Student: The target is a lipocalin-like domain-containing protein from Gammaproteobacteria: MSEKIDDFRFVHVSNTYSQNAEGQLVSQVNMKSETDMAVYGEVWSTLTFLQNYETPDAESGEVSFAGEAFHSDGTKTIGFQKGTWKKAGNHVWELEMVGKDSREGDLKTVSRISLETLIWEGSVFRL

The starting binder is a nanobody: EVQLQESGGGLVQAGGSLRLSCAASGSLSGVLYAGWYRQAPGKQREVVAVIFLGDSTEYVDSVKGRFTISRDNAKNTVYLQMNSLKPEDTAVYYCNVGGVGYGLSDEWGKGTLVTVSS

Structure prediction before any mutation:
């Protein structure tokens, strides 16, 4: 059963761009927690977006997450998520992802990222 | 800050149906999820159903196949259709909406009582 376990607000750190073997643009957006998360503490992460050259204005696409959480007791959590992004405004995207981490198990996140604010924010649910 | 108002509760016989409504005083634009929760006397509040921004839904096992969560963005309203009601569904039902950056983090309604008689 889905239970919300945390909320997050991540700030932008950097972007890296490449082209994969299928010719897609790979956008890696590095984000970190603005302040410590309740469950996860300090989080450093990368969102990876895949975009097709032929459709730069696509309304939706693939996104993935990889990251690590640094807890105050010195332990860490590693997590991965995959899902979809959808246009939600002028350079604003809504993300819906599922995945898992090494502490909480299976998860779902729903979130929004904005180029205007450079903020990625959302909520984490245990599945 | 958004205010939430639940309605549609009442007394119903086992096997009956009710539809709960959760009306928001302002726009739910930008809300990341909405949910229905319930609390029976002497018990902890539990999640019943959640609808996410992509319209995917999740349900507690005890209501799967019987309850349906939905939303109407034009009316800023979230619904819970409750079919095949059982006495153990008796509780105060609360709605909740969430979204960081909208003043909606952990906004709750006052609740609506559902009583299911055997």
């Amino acid at each position: 059963m889905s239970e919300k376990i945390d909320d997050f607000r991540f700030v932008h750190v950097s972007n890296t761009y490449s082209q994969n073997a299928e010719g897609q643009l790979v956008s890696q957006v590095n984000m970190k927690s603005e302040t410590d998360m309740a469950v996860y503490g300090e989080v450093w992460s990368t969102l990876t977006f895949l975009q097709n050259y032929e459709t730069p204005d696509a309304e939706s696409g693939e996104v993935s997450f990889a990251g690590e959480a640094f807890h105050s007791d010195g332990t860490k959590t590693i997590g991965f998520q995959k899902g979809t992004w959808k246009k939600a405004g002028n350079h604003v995207w809504e993300l819906e992802m599922v995945g898992k981490d090494s502490r909480e198990g299976d998860l779902k996140t729903v979130s929004r990222i904005s180029l205007e604010t450079l903020i990625w924010e959302g909520s984490v649910f245990r599945l | 800050e958004v205010q939430l108002q639940e309605s549609g509760g009442g007394l119903v016989q086992a096997g009956g149906s009710l539809r709960l409504s959760c009306a928001a005083s302002g726009s739910l634009s930008g809300v990341l999820y909405a949910g229905w929760y319930r609390q029976a006397p002497g018990k902890q509040r539990e999640v019943v159903a959640v609808i996410f921004l992509g319209d995917s839904t999740e349900y507690v096992d005890s209501v799967k196949g019987r309850f349906t969560i939905s939303r109407d963005n034009a009316k800023n309203t979230v619904y819970l259709q409750m079919n095949s009601l059982k006495p153990e569904d008796t509780a105060v039902y609360y709605c909740n909406v969430g979204g960081v950056g909208y003043g909606l983090s952990d906004e709750w309604g006052k609740g609506t009582l559902v009583t299911v008689s055997s």

Where do they meet?

Tutor: Mostly on the target's strands, where Val110 and Phe125 lie among charged residues such as Lys4, Glu96, Lys108 and Arg112. All three nanobody CDR loops take part, and its framework touches the target's Met1. Numbering is sequential along each chain, without an antibody scheme. Every structure and binding effect here comes from computation rather than experiment.

Student: Is Y59K in CDR2 likely to harm binding?

Tutor: No, it is predicted to be neutral. The binder's Tyr59 only grazes target Met1, and lysine finds no lasting partner, so little seems at stake. The starting design stays.

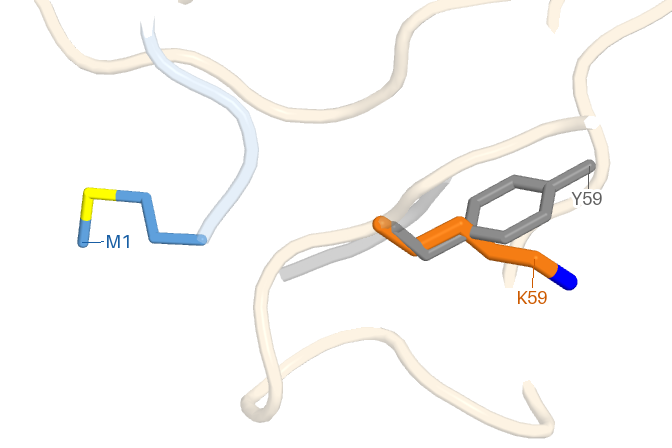
Y59K near target Met1, with the old side chain gray, the new one orange and target residues blue. These views use one predicted model apiece and draw its polar contacts as dashes; some don't hold up in repeat predictions, and the text doesn't count them.

Student: Does G54L+Y102G outperform the starting design?

Tutor: Yes, in the prediction, and both mutations carry forward. In CDR2, Leu54 keeps glycine's backbone hydrogen bond to target Glu96 and adds packing against Lys86, Glu94, Leu95 and Glu96. Even charged side chains offer carbon stems for leucine to rest on. In CDR3, Gly102 gives up tyrosine's contact with target Arg112. The added packing may explain the gain, but neither mutation is tested alone.

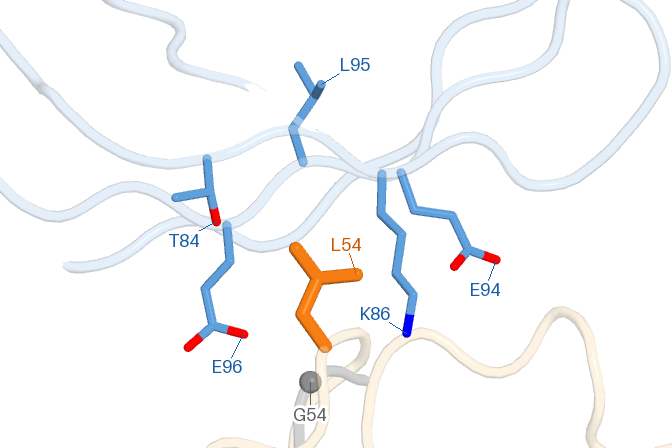
G54L beside target Lys86, Glu94, Leu95 and Glu96.

Student: Will Y33D+Y59R let the binder engage more strongly?

Tutor: No, predicted binding is far weaker, with no reliable pose. Tyr33 in CDR1 hydrogen-bonds to target Lys4 and lies against it and Phe125. Aspartate could complement lysine's charge but cannot replace a ring. Since position 59 tolerates lysine, Y33D is the likelier cause.

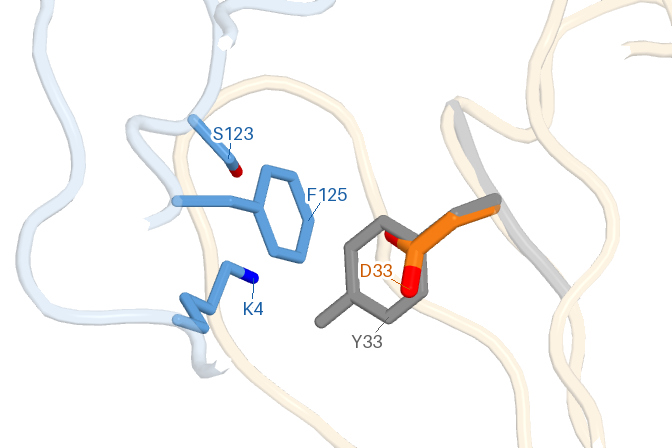
Y33D with target Lys4, Ser123 and Phe125.

Student: Should I expect L54P to leave binding intact or change it?

Tutor: Expect a large change for the worse. Pro54 still touches target Lys86 and Glu96, but loses Glu94, Leu95 and the backbone hydrogen bond. Proline has no amide hydrogen to donate and restricts the loop's shape, which probably explains the cost.

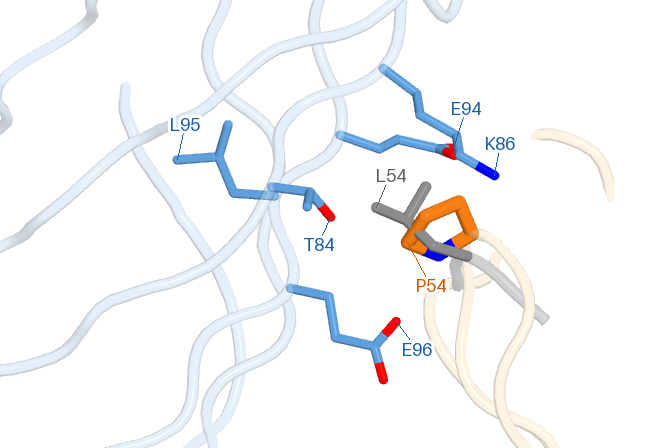
L54P facing target Lys86, Glu94, Leu95 and Glu96.

Student: Up, down or flat: how does L32E+Y33N affect binding?

Tutor: Sharply down, as modelled. Leu32 in CDR1 rests on target Val110, Ser111 and Gly122. Glutamate keeps Val110 but otherwise shifts to Phe125, Ser123 and a salt bridge with Lys4, while the binder's Asp106 loses its own bridge to that lysine. Asn33 merely brushes Phe125. New polar bonds apparently cannot repay the lost leucine and tyrosine contacts.

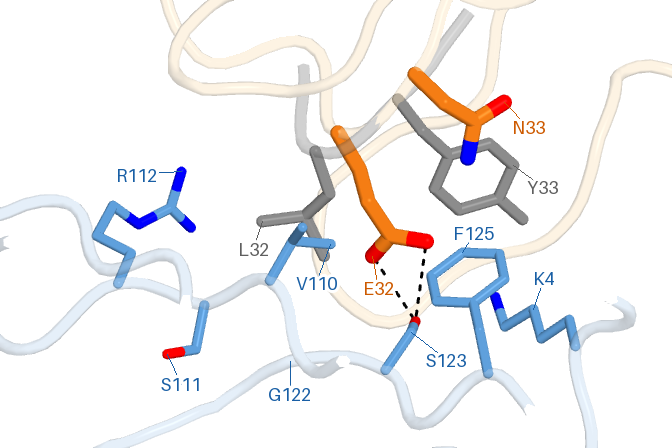
L32E+Y33N among target Lys4, Val110, Ser123 and Phe125.

Student: Is F52Q+L54P likely to be harmful?

Tutor: Yes, severely so in the prediction, which yields no dependable pose. Phe52 in CDR2 covers target Lys108, Val110 and Phe125, a largely greasy patch that should suit glutamine poorly. But L54P is very costly alone, so glutamine's share is unknown.

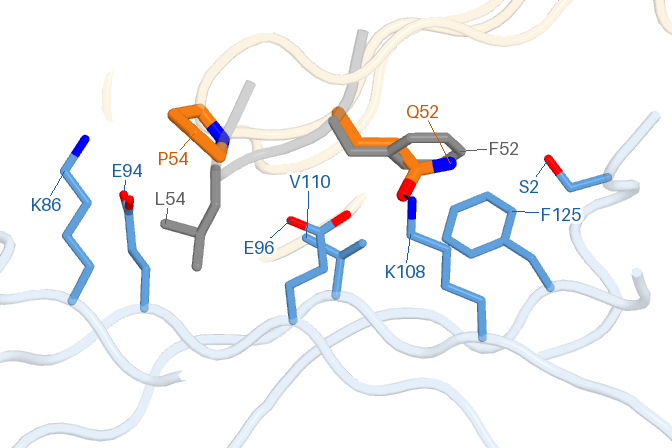
F52Q+L54P with target Glu96, Lys108, Val110 and Phe125.

Student: Is it correct that L32W+S56K outperforms the best design so far?

Tutor: No, it is predicted to underperform badly, and its placement is uncertain. Tryptophan may crowd Leu32's spot by target Val110. Ser56 in CDR2 hydrogen-bonds to both target Glu96 and Lys108, and a long, positive lysine might overshoot one and repel the other.

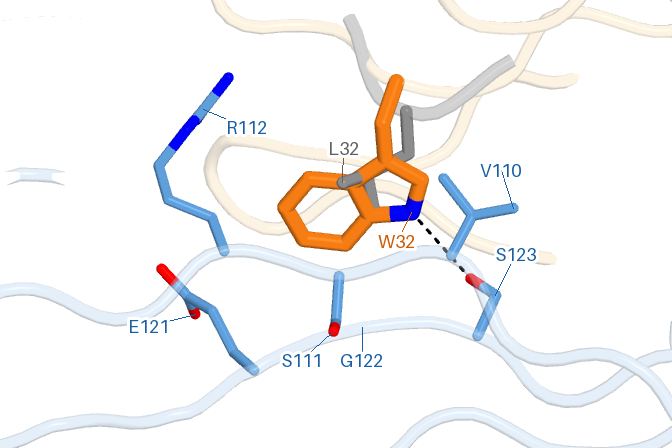
L32W against target Val110, Ser111 and Gly122.

Student: Will L53E+L104P strengthen the interaction?

Tutor: No, modelled binding falls steeply, without a trustworthy pose. Leu53 in CDR2 touches target Glu94 and Ser111, so glutamate could bring like charges together. Leu104 sits against target Asp7, Glu121 and Gly122, and proline could distort CDR3 there. Either might be responsible.

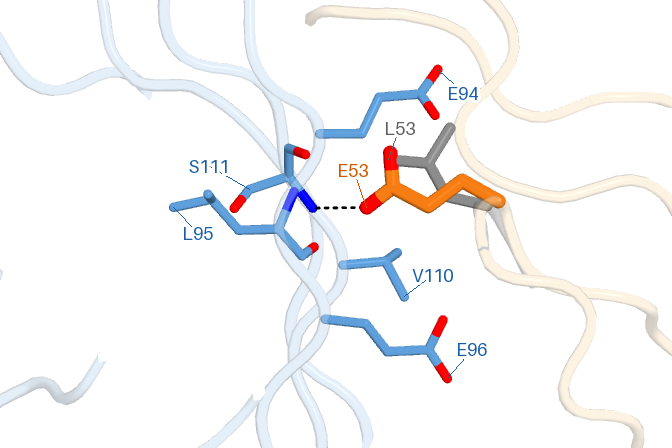
L53E near target Glu94, Glu96 and Ser111.

Student: Should I expect L32F+L54G to preserve binding or alter it?

Tutor: Expect it to worsen. Phe32 keeps leucine's partners and also reaches target Arg112 and Glu121. Gly54 retains the backbone bond to target Glu96 but sheds its packing, and the binder's Ser56 loses its bond to Glu96. This fits a useful role for leucine at 54, although phenylalanine could contribute to the drop.

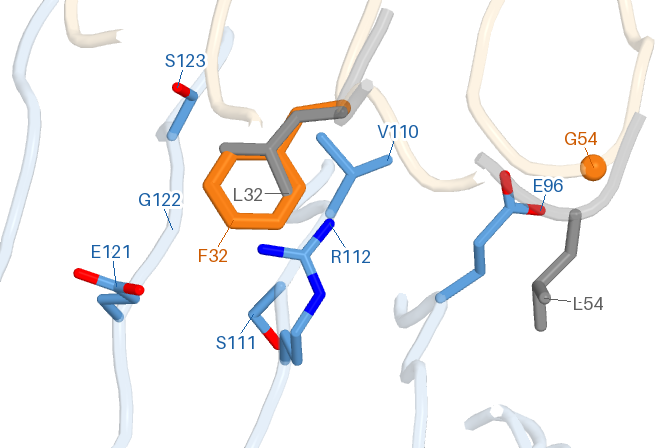
L32F+L54G with target Glu96, Val110, Arg112 and Glu121.

Student: Up, down or flat for S56R+E58L?

Tutor: Far down by prediction, with no credible pose. Arginine puts a positive charge near target Lys108. In CDR2, Glu58 touches target Met1 and hydrogen-bonds to Ser2, including its backbone, which leucine's side chain cannot do. Both polar anchors are plausibly disrupted.

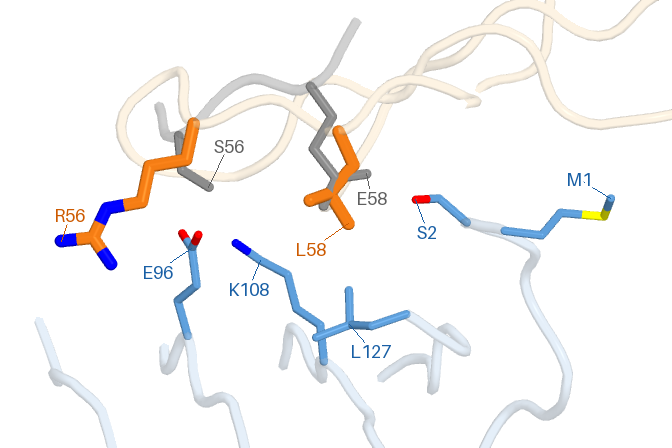
S56R+E58L near target Met1, Ser2, Glu96 and Lys108.

Student: Is E58V+L104F likely to hurt?

Tutor: Yes, the predicted loss is large. Val58 touches target Ser2 but loses the hydrogen bonds and Met1. Phe104 trades target Glu121 for Ser123, while the binder's Leu32 and Tyr33 lose their packing on Gly122 and Lys4, respectively. Missing bonds and a bulky ring disturbing its neighbours are both possible causes.

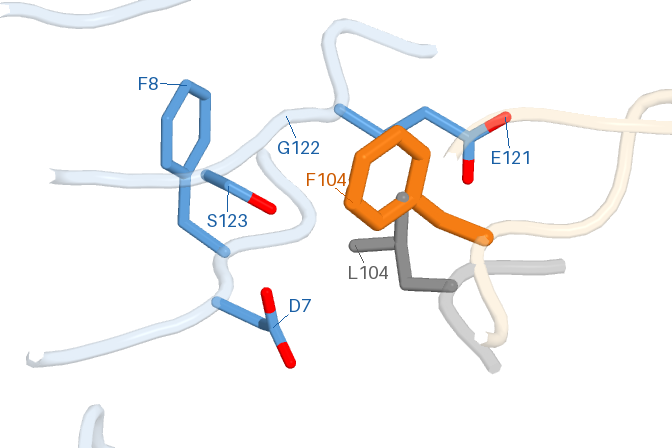
L104F beside target Asp7, Glu121, Gly122 and Ser123.

Student: Does L53I outperform the best design so far?

Tutor: It does in the model, and it is kept. Isoleucine holds on to target Glu94 and exchanges Ser111 for Glu96 and Val110. The binder's Asp55 also gains a backbone hydrogen bond to Glu96. With size unchanged, branching nearer the backbone probably fits this strand surface better.

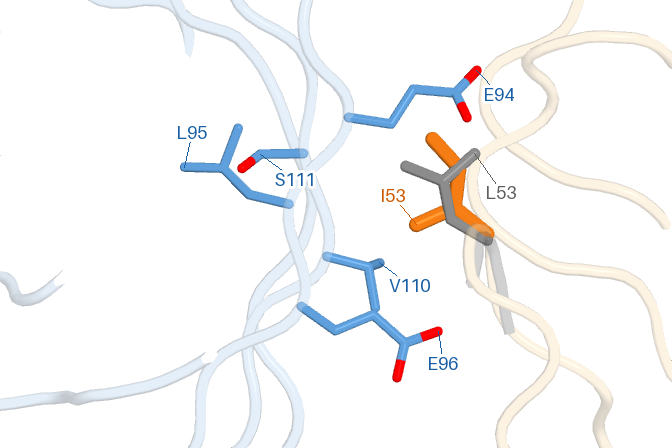
L53I with target Glu94, Glu96, Val110 and Ser111.

Student: Will E58D+L104V make the binder engage more strongly?

Tutor: Yes, more strongly by prediction, and both are retained. Asp58 preserves glutamate's contacts with target Met1 and Ser2 on a shorter arm. Leu104 by now touches only target Asp7, whereas valine also reaches Glu121 and Gly122. The binder's Gly103 gains a backbone bond to target Arg112. Smaller side chains may let the loops settle closer, though the credit cannot be divided.

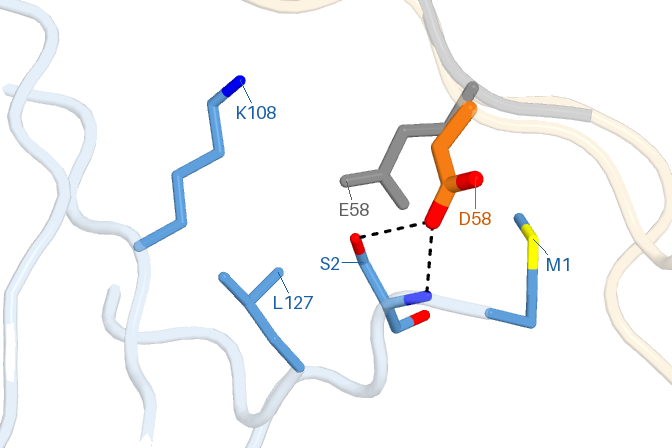
E58D beside target Met1 and Ser2.

Student: Should I expect V31W+F52T to leave binding intact?

Tutor: No, expect it to be much worse. In CDR1, Val31 hardly meets target Arg112, while Trp31 makes a backbone bond to it. Thr52 bonds to target Glu96 but abandons Lys108, Val110 and Phe125. Uncovering that patch probably outweighs the new bonds, though tryptophan's effect is not separated.

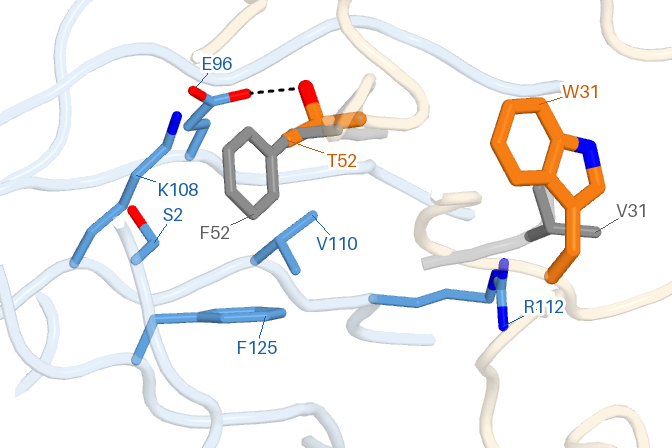
V31W+F52T with target Glu96, Lys108, Val110, Arg112 and Phe125.

Student: Up, down or flat with G102R?

Tutor: Down, according to the model. Gly102 only skims target Arg112, and arginine finds no stable partner. The binder's Gly103 loses its backbone bond to Arg112, and Leu32 loses contact with it too. Glycine may permit a loop shape that arginine disfavors.

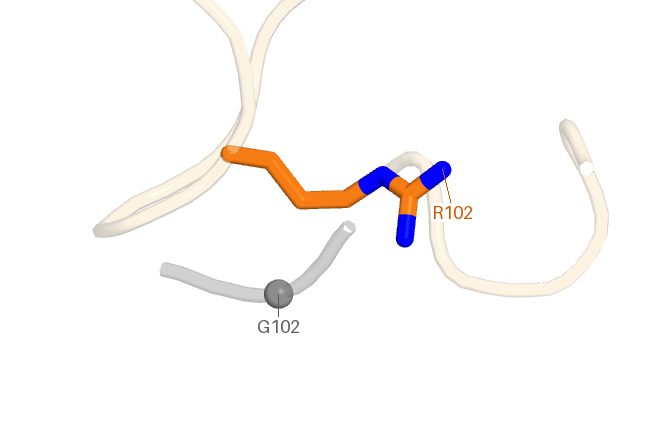
G102R, with the old binder laid onto the new pose and no target residue close enough to draw.

Student: Is S56Y+G99A likely to be harmful?

Tutor: Yes, it is predicted to be very harmful. Tyr56 leans on target Glu96 but loses serine's bonds to Glu96 and Lys108. In CDR3, Ala99 loses glycine's backbone bond to target Arg112, as does the binder's Gly30. Both sites may be short of room, and new contacts with target Glu121 and Lys4 do not appear to compensate.

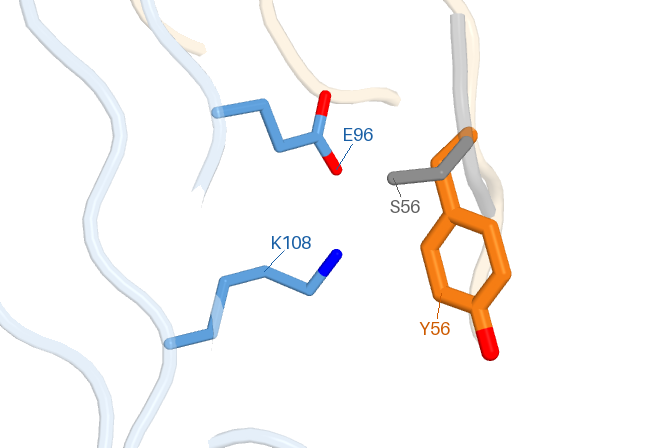
S56Y beside target Glu96 and Lys108.

Student: Is it correct that Y33W+G102D beats the best design so far?

Tutor: No, its predicted binding is far poorer. Trp33 still lies against target Lys4 and Phe125 but loses Ser123 and the hydrogen bond to Lys4. Asp102 has no lasting contact, and the binder's backbone bonds from Gly99 and Gly103 to the target vanish. Both the missing hydroxyl and a reshaped CDR3 may matter.

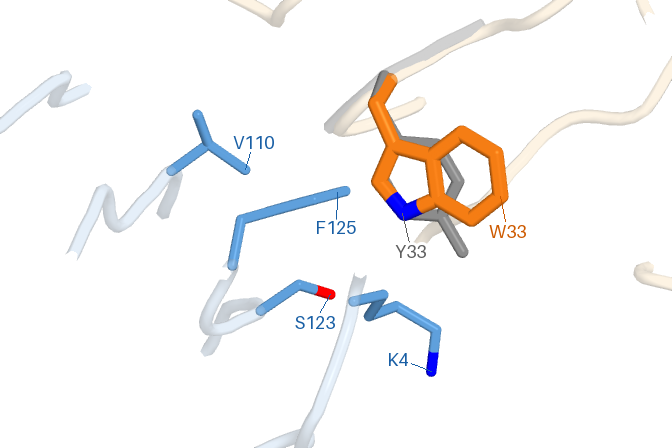
Y33W with target Lys4, Ser123 and Phe125.

Student: Which design is best overall?

Tutor: The one carrying L53I+G54L+E58D+Y102G+L104V. It is predicted to bind far better than the start, with a confidently modelled interface: EVQLQESGGGLVQAGGSLRLSCAASGSLSGVLYAGWYRQAPGKQREVVAVIFILDSTDYVDSVKGRFTISRDNAKNTVYLQMNSLKPEDTAVYYCNVGGVGGGVSDEWGKGTLVTVSS

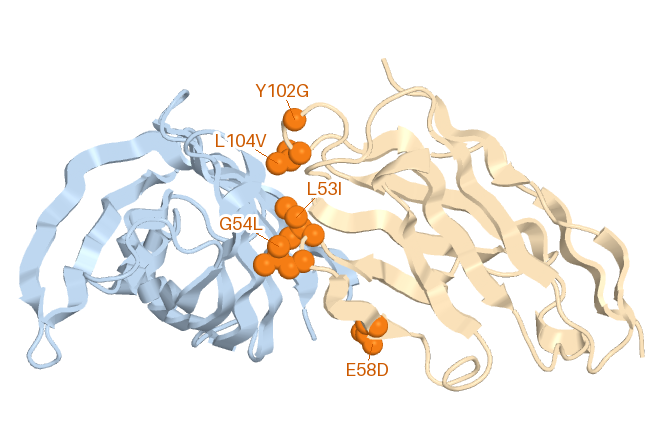
The final complex, with the target pale blue, the binder pale orange and side chains that differ from the start as orange spheres.

Student: So what does this target want from a binder?

Tutor: The predictions favor hydrophobic cover around target Val110 and Phe125, supplied by the binder's Leu32, Tyr33 and Phe52, with tyrosine also bonding to target Lys4. They favor binder Ile53 and Leu54 along the target's Glu94 to Glu96 strand, a small Ser56 bridging target Glu96 and Lys108, and a short acid at 58 for target Ser2. In CDR3, they favor glycines at 99 and 102 and a compact Val104, with the backbone bonding to target Arg112 and Glu121.

They argue against proline at 54 and arginine at 102, each tested alone. From paired mutations, they less firmly discourage polar replacements at 32, 33, 52 and 53, tryptophan at 32 or 33, bulk at 56 or 104, and hydrophobic side chains at 58.